The target is a bacterial CBS domain-containing protein.

Target sequence: MPKVRDLMTRRVECIGADETLEVAARRLRDLDVGALPVLAPDGDLAGMLTDRDIVIRGIAEGSDARSERVGAIAARPPVTIDPEATIENAIALMEGRRVRRLPVIQEGRLVGILAQADVARYYATYRVGELIAFISQ

Starting nanobody, numbered sequentially along the chain: DVQLQESGGGLVQAGGSLRLSCAASGSITDFIIIGWWRQAPGKEREFVARIINGTQTGLADSVKGRFTISIDSAENTLALQMNRLKPEDTAVYYCFAQNDDRYWGQGTQVTVSS

Folding the sequences together gives this model.
């Protein structure tokens, strides 16, 4: 039975809290993801930023994307998970908190990120019946 | 186990320039964060500059426009170019790196005389 650490991406792509919304939007587009972990200068996980946050909390509020900062609009606190948690726990957390990406934290340190797509890809490769049940929810 | 070693510190007149370098024992582009912190006597360590995921540069407000941070991939080093130095820039400068652990260098002294 796989754990979060078995499916997570270890080279986590992040965005700095002091970056502009424009830079963040470009990274979301270029990485083809809907959310990025937000880092404080010291490397601590400070929040999550979604493309929806940029639209709703940035653009809709009249912010200039070239000057408004990620840290001003990022969601806090982030929803996180432990690398030793089961994939079943990760699925339940994603569903319950309505998030598709979970930063993986071990002893306060960002050690990875688990996306819904990572879980789906595992089941598509090894457990087709379970994948059908997962994506039909 | 990652080791970080700073060099390039020294004494310089106000308005002058210095270039700090940090050599890493592992691949410098593998860190989520790599950067520079500094500590003046009797003060807390403070952020100066960092690079996230090898590309996202950020600088403290107090050094914007004067300092530049960069990676030299061929040399596997992190650099901090410090221009228009002020006496308040006097501090021990530490190289910092983070992946799933955090690493600090031993520090290099920068002293800016007025």
């Amino acid at each position: 039975m796989p754990k979060v650490r078995d499916l997570m991406t270890r080279r986590v792509e992040c965005i700095g809290a002091d970056e502009t919304l424009e830079v963040a939007a470009r990274r979301l587009r270029d990485l083809d993801v809907g959310a990025l972990p937000v880092l404080a200068p010291d490397g601590d996980l400070a929040g999550m930023l979604t493309d929806r946050d940029i639209v709703i909390r940035g653009i809709a509020e009249g912010s200039d994307a070239r000057s408004e900062r990620v840290g001003a609009i990022a969601a806090r606190p982030p929803v996180t998970i432990d690398p030793e948690a089961t994939i079943e726990n990760a699925i339940a957390l994603m569903e319950g908190r309505r998030v598709r990406r979970l930063p993986v934290i071990q002893e306060g340190r960002l050690v990875g990120i688990l996306a819904q797509a990572d879980v789906a890809r595992y089941y598509a490769t090894y457990r087709v019946g379970e994948l059908i049940a997962f994506i039909s929810q | 186990d990652v080791q970080l070693q700073e060099s390039g510190g020294g004494l310089v007149q106000a308005g002058g320039s210095l270039r700090l370098s940090c050599a890493a024992s592992g691949s410098i582009t593998d860190f989520i964060i790599i950067g520079w912190w500094r500590q003046a006597p009797g003060k807390e360590r403070e952020f100066v500059a960092r690079i996230i995921n090898g590309t996202q540069t950020g600088l403290a407000d107090s050094v914007k426009g004067r300092f530049t941070i960069s990676i030299d991939s061929a040399e596997n080093t992190l650099a901090l170019q410090m221009n228009r130095l002020k006496p308040e820039d006097t501090a021990v400068y530490y190289c910092f790196a983070q992946n799933d652990d955090r690493y600090w260098g031993q520090g290099t002294q920068v002293t800016v005389s007025s």

All structures and effects on binding described here come from computation rather than experiment.

If the binder takes the CDR1 mutation I33M, its complex with the target is predicted to form far more readily. Ile33 rests only against the target's Gly43, while Met33 also reaches Leu39 and Pro41. The longer, unbranched side chain probably fits this nonpolar patch better. The binder's Arg102 also gains a hydrogen bond to the backbone of target Asp42. This variant becomes the template, the design on which further mutations are made.

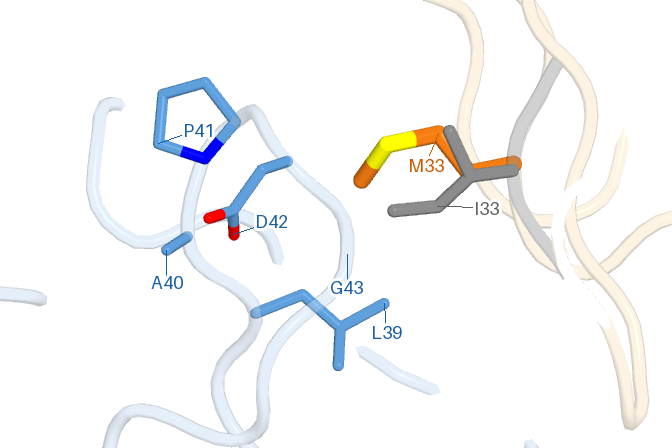
I33M beside target residues Leu39 to Gly43, with the old side chain gray, the new one orange and the target's residues blue. The close-ups each come from a single predicted structure, whose polar contacts are dashed; the text goes by what most predictions agree on, which may be fewer bonds.

The M33R+R102K variant, set against the template, is predicted to bind far more weakly. No reliable docking emerges, so its contacts are unknown. Arginine would put a charge where Met33 meets a nonpolar surface, while lysine in CDR3 keeps the charge that pairs with target Asp44. The first change looks more disruptive, but this variant cannot separate them. The template stays.

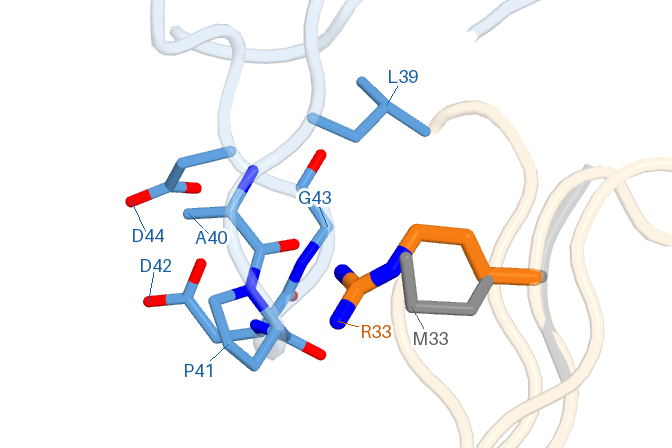
M33R near target Leu39, Pro41 and Gly43, with the variant overlaid on the earlier design's pose.

I32W in CDR1 produces far looser predicted binding than the template. Ile32 only grazes the target's Val12, Cys14, Leu39 and Leu110, and with tryptophan there the binder has no dependable placement. The gap may be too small for an indole ring, or the ring may distort CDR1. Ile32 is kept.

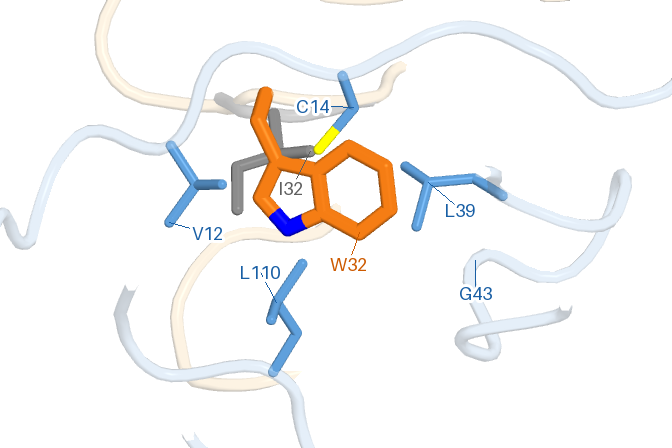
I32W among target Val12, Cys14, Leu39 and Leu110, with the variant superimposed on the earlier design's pose.

With Q56E+T57R in CDR2, the complex is expected to form far less readily, and its arrangement becomes uncertain. In the template, Gln56 hydrogen-bonds to the backbone of target Cys14 and lies against Ile15 and Arg27, while Thr57 brushes Glu19. Glutamate cannot donate that bond and would place a charge beside nonpolar Ile15, though the bulky Arg57 could also be responsible. Neither is retained.

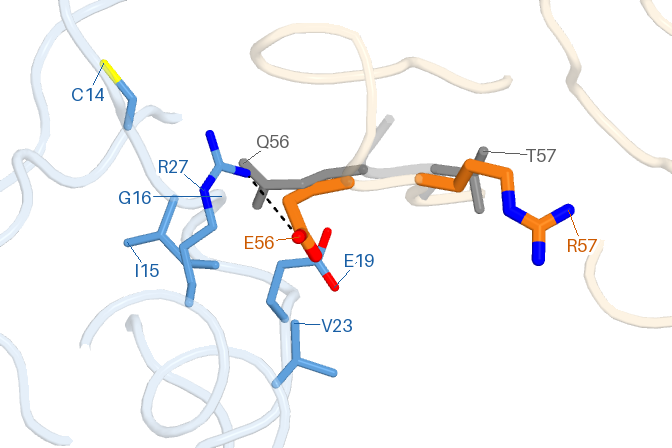
Q56E+T57R with target Cys14, Ile15, Glu19 and Arg27.

Against the template, the CDR2 variant N53K is modelled as a far weaker binder. Asn53 hydrogen-bonds to the target's Val12 and Cys14 backbone and to Arg27, and leans on Glu13. Lys53 merely skims Arg11, Glu13 and Arg27, and the binder's Gln56 loses hold of Cys14 and Ile15. A short amide that both donates and accepts hydrogen bonds seems to anchor the loop in a way lysine cannot, so Asn53 remains.

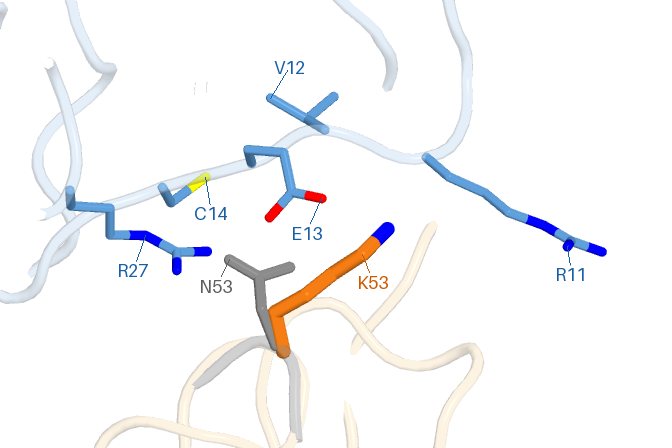
N53K alongside target residues Arg11 to Cys14 and Arg27.

G58S in CDR2 gives far looser computed binding than the template. Gly58 has only marginal contact with target Asp18, and Ser58 forms a hydrogen bond to it, so the contacts do not explain the loss. The position may need glycine's small size or backbone freedom. The mutation is dropped.

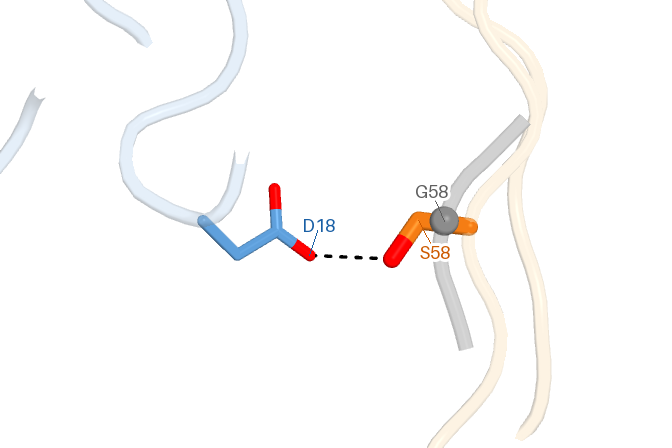
G58S next to target Asp18.

If the binder carries M33Y+I52V, the complex is predicted to form far less readily, with no trustworthy binding geometry. Met33 and CDR2's Ile52 both touch the target's Leu39, and Ile52 also touches Cys14. A rigid tyrosine could crowd this patch and a shorter valine could leave a gap, but their effects cannot be told apart. The template is unchanged.

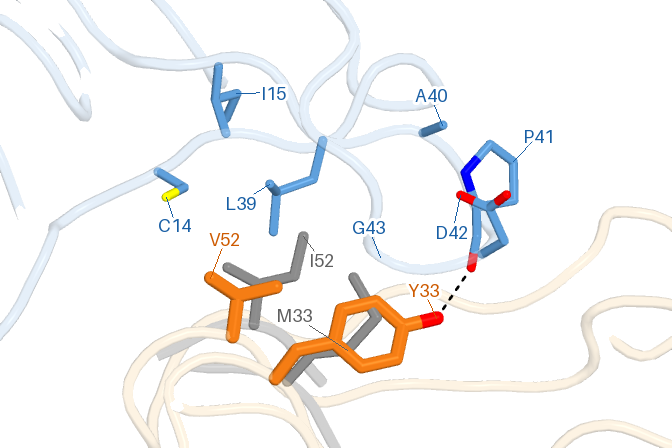
M33Y+I52V facing target Cys14, Leu39, Pro41 and Gly43.

The M33V+Q56N variant is expected to bind more weakly than the template. Val33 scarcely reaches the target's Leu39, Pro41 and Gly43. Asn56 keeps contact with Arg27 but loses Ile15 and the Cys14 hydrogen bond, while the binder's Arg102 adds contact with target Asp42. Both new side chains appear too short, although the cost of each is unknown. Both are discarded.

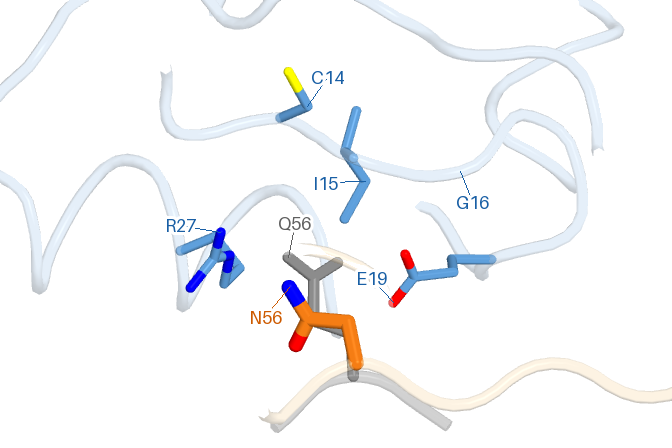
Q56N with target Cys14, Ile15 and Arg27.

R50Y in CDR2, compared with the template, produces looser predicted binding. Arg50 forms salt bridges with the target's Asp18 and Glu19, whereas Tyr50 lies against Pro41. The ring contact apparently does not make up for leaving the acidic pair without its partner. Arg50 stays.

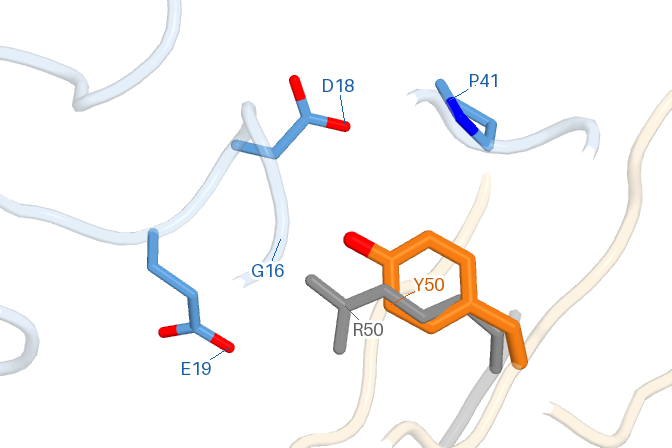
R50Y near target Asp18, Glu19 and Pro41.

With M33I+T57I, the complex is computed to form far less readily, and the binder's position is unresolved. Returning to Ile33 undoes the first large gain and could alone account for much of the drop. The starting design does dock with Ile33, however, so replacing Thr57 at the edge of target Glu19 may add to it. The template keeps Met33 and Thr57.

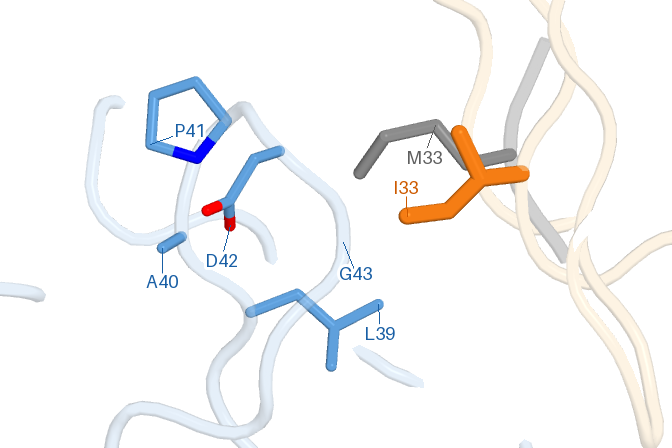
M33I against target Leu39, Pro41 and Gly43.

Relative to the template, the F96L variant is predicted to bind more weakly. Phe96, at the base of CDR3, sits against target Asp42, while Leu96 makes no consistent contact. The binder's Met33 also loses Leu39 and Pro41, and its Arg50 loses the salt bridge to Glu19. The ring therefore seems to help seat the wider interface, and it is retained.

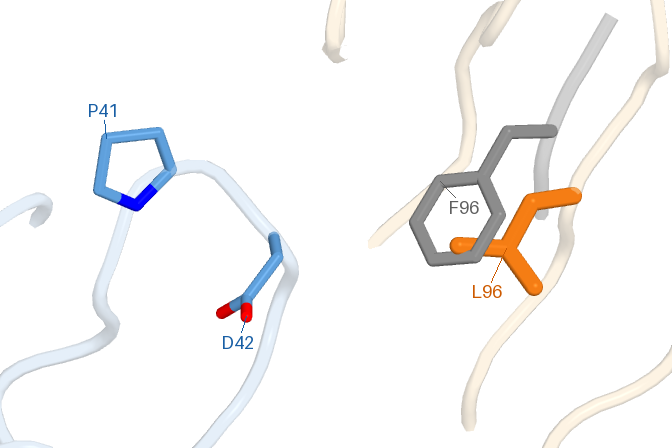
F96L beside target Pro41 and Asp42.

R102Y in CDR3 leads to looser modelled binding than the template. Arg102 forms a salt bridge with target Asp44 and a hydrogen bond to the Asp42 backbone, but lies near the like charge of target Arg109. Tyr102 hydrogen-bonds to Asp44 and rests on Arg109. Losing the salt bridge and backbone bond probably outweighs any relief from repulsion, and the template stands.

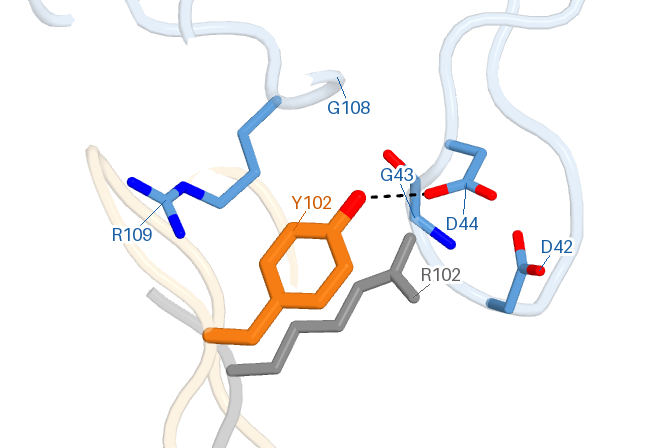
R102Y with target Asp42, Asp44 and Arg109.

If the binder undergoes R50K, the complex is expected to form far less readily. Lysine preserves the positive charge, yet no credible docking results. Charge alone appears insufficient: arginine's longer reach and broad guanidinium group may be needed to engage the target's Asp18 and Glu19. Why lysine costs more than tyrosine is unclear. Arg50 is kept.

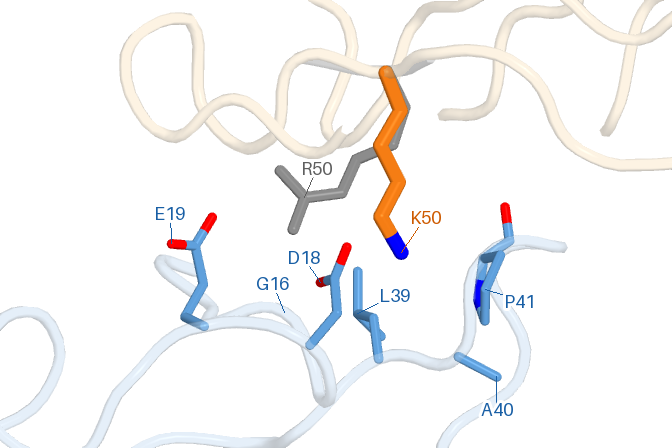
R50K near target Asp18 and Glu19, with the variant placed on the earlier design's pose.

The R102K variant is predicted to bind more tightly than the template. Lys102 keeps both the Asp44 salt bridge and the Asp42 backbone bond, without the close approach to target Arg109. The binder's Asp101 also settles against Arg109. A compact cation plausibly preserves the attraction with less repulsion. This result points to Arg33 as the likely problem in M33R+R102K. Lys102 joins Met33 in the template.

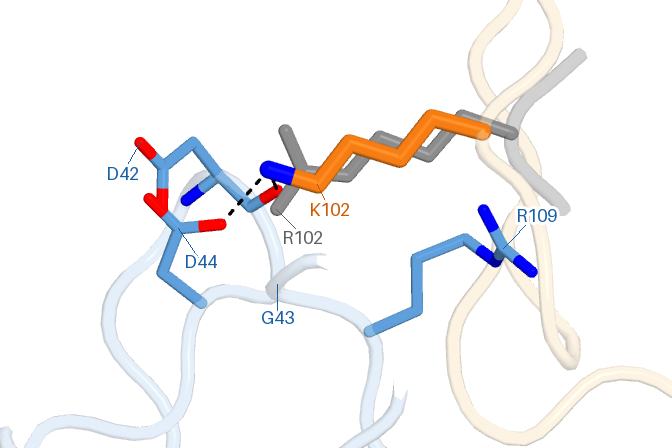
R102K with target residues Asp42 to Asp44 and Arg109.

G58R+D101E produces far looser computed binding than the new template, and no well-defined complex. Gly58 has no lasting target contact, while Asp101 in CDR3 forms a salt bridge with target Arg109. Since even serine is costly at position 58, arginine is a likely culprit, though the longer glutamate might also misalign the salt bridge. Neither is carried forward.

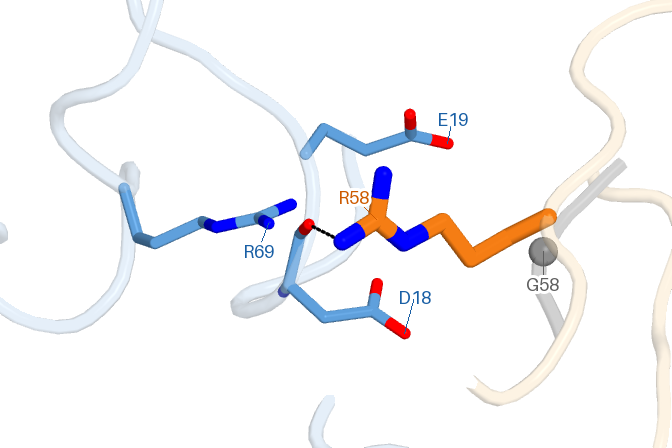
G58R near target Asp18, Glu19 and Arg69.

With Q56L+T57P, the complex is predicted to form more readily. Leu56 gives up the hydrogen bond to target Cys14 but lies against Ile15, Arg27 and now Glu19. Pro57, like threonine, only brushes Glu19. The binder's Asp101 loses its snug fit against Arg109 but keeps the salt bridge. Leucine may suit Ile15 and the aliphatic stems of the charged residues, and proline may stiffen CDR2, but neither is tested alone. Both enter the template.

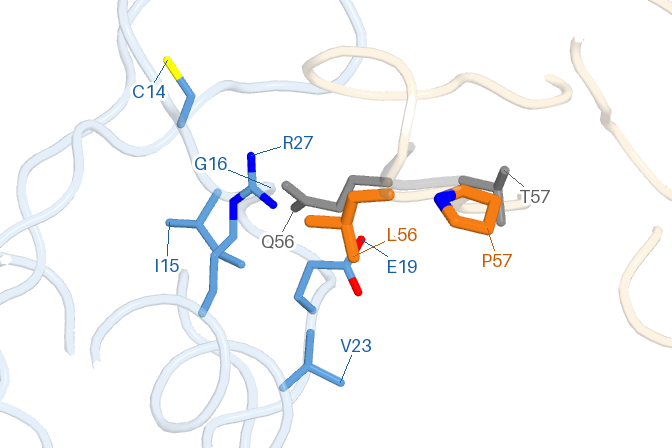
Q56L+T57P with target Cys14, Ile15, Glu19 and Arg27.

The CDR3 variant Q98L is expected to bind more weakly than this template. Gln98 touches target Gly43 and hydrogen-bonds to its backbone, while Leu98 keeps only the touch. The binder's Asp100 trades contact with target Val111 for a backbone hydrogen bond involving Arg109. The exposed backbone at Gly43 seems to need a polar partner, so Gln98 stays.

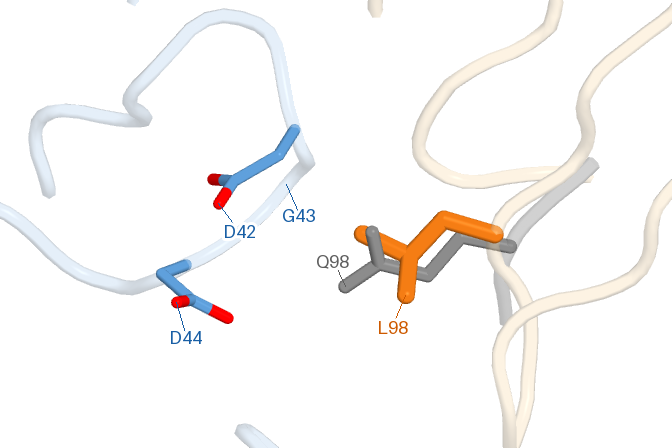
Q98L beside target Asp42, Gly43 and Asp44.

The best design overall is I33M+Q56L+T57P+R102K, which has a confidently modelled interface and is predicted to bind far more tightly than the starting nanobody.

Final sequence: DVQLQESGGGLVQAGGSLRLSCAASGSITDFIMIGWWRQAPGKEREFVARIINGTLPGLADSVKGRFTISIDSAENTLALQMNRLKPEDTAVYYCFAQNDDKYWGQGTQVTVSS

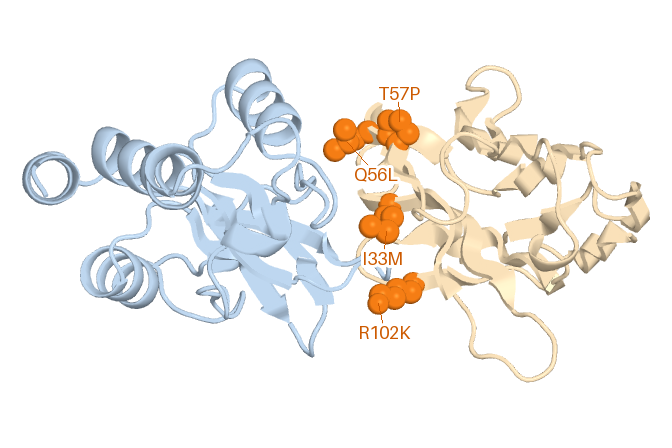
The whole final complex, with the target pale blue, the binder pale orange and the side chains that differ from the start as orange spheres.

Around the target's Leu39 to Asp44, the predictions favor a long, flexible, nonpolar side chain at binder position 33, with framework Trp37 and Phe47 against Pro41. They also favor an aromatic ring at 96, apparently as support, and a hydrogen-bond donor at 98 for the Gly43 backbone. Lysine at 102 pairs with target Asp44, while the binder's Asp101 pairs with Arg109.

Along the target's Val12 to Glu19 loop and helical Arg27, the predictions favor the small amide of Asn53, nonpolar contact from Ile52, and arginine specifically at 50 for Glu19. Leucine at 56 and proline at 57 are favored as a pair.

The changes to avoid, on these predictions, are a bulky ring at 32, a shorter or branched residue at 33, a side chain at 58, and loss of the polar anchors at 50, 53, 98 and 102. Arginine or tyrosine at 33 is also suspect, though each appears only alongside another mutation. Neither a conserved charge nor an added hydrogen bond guarantees a predicted gain, so each side chain must also fit its site.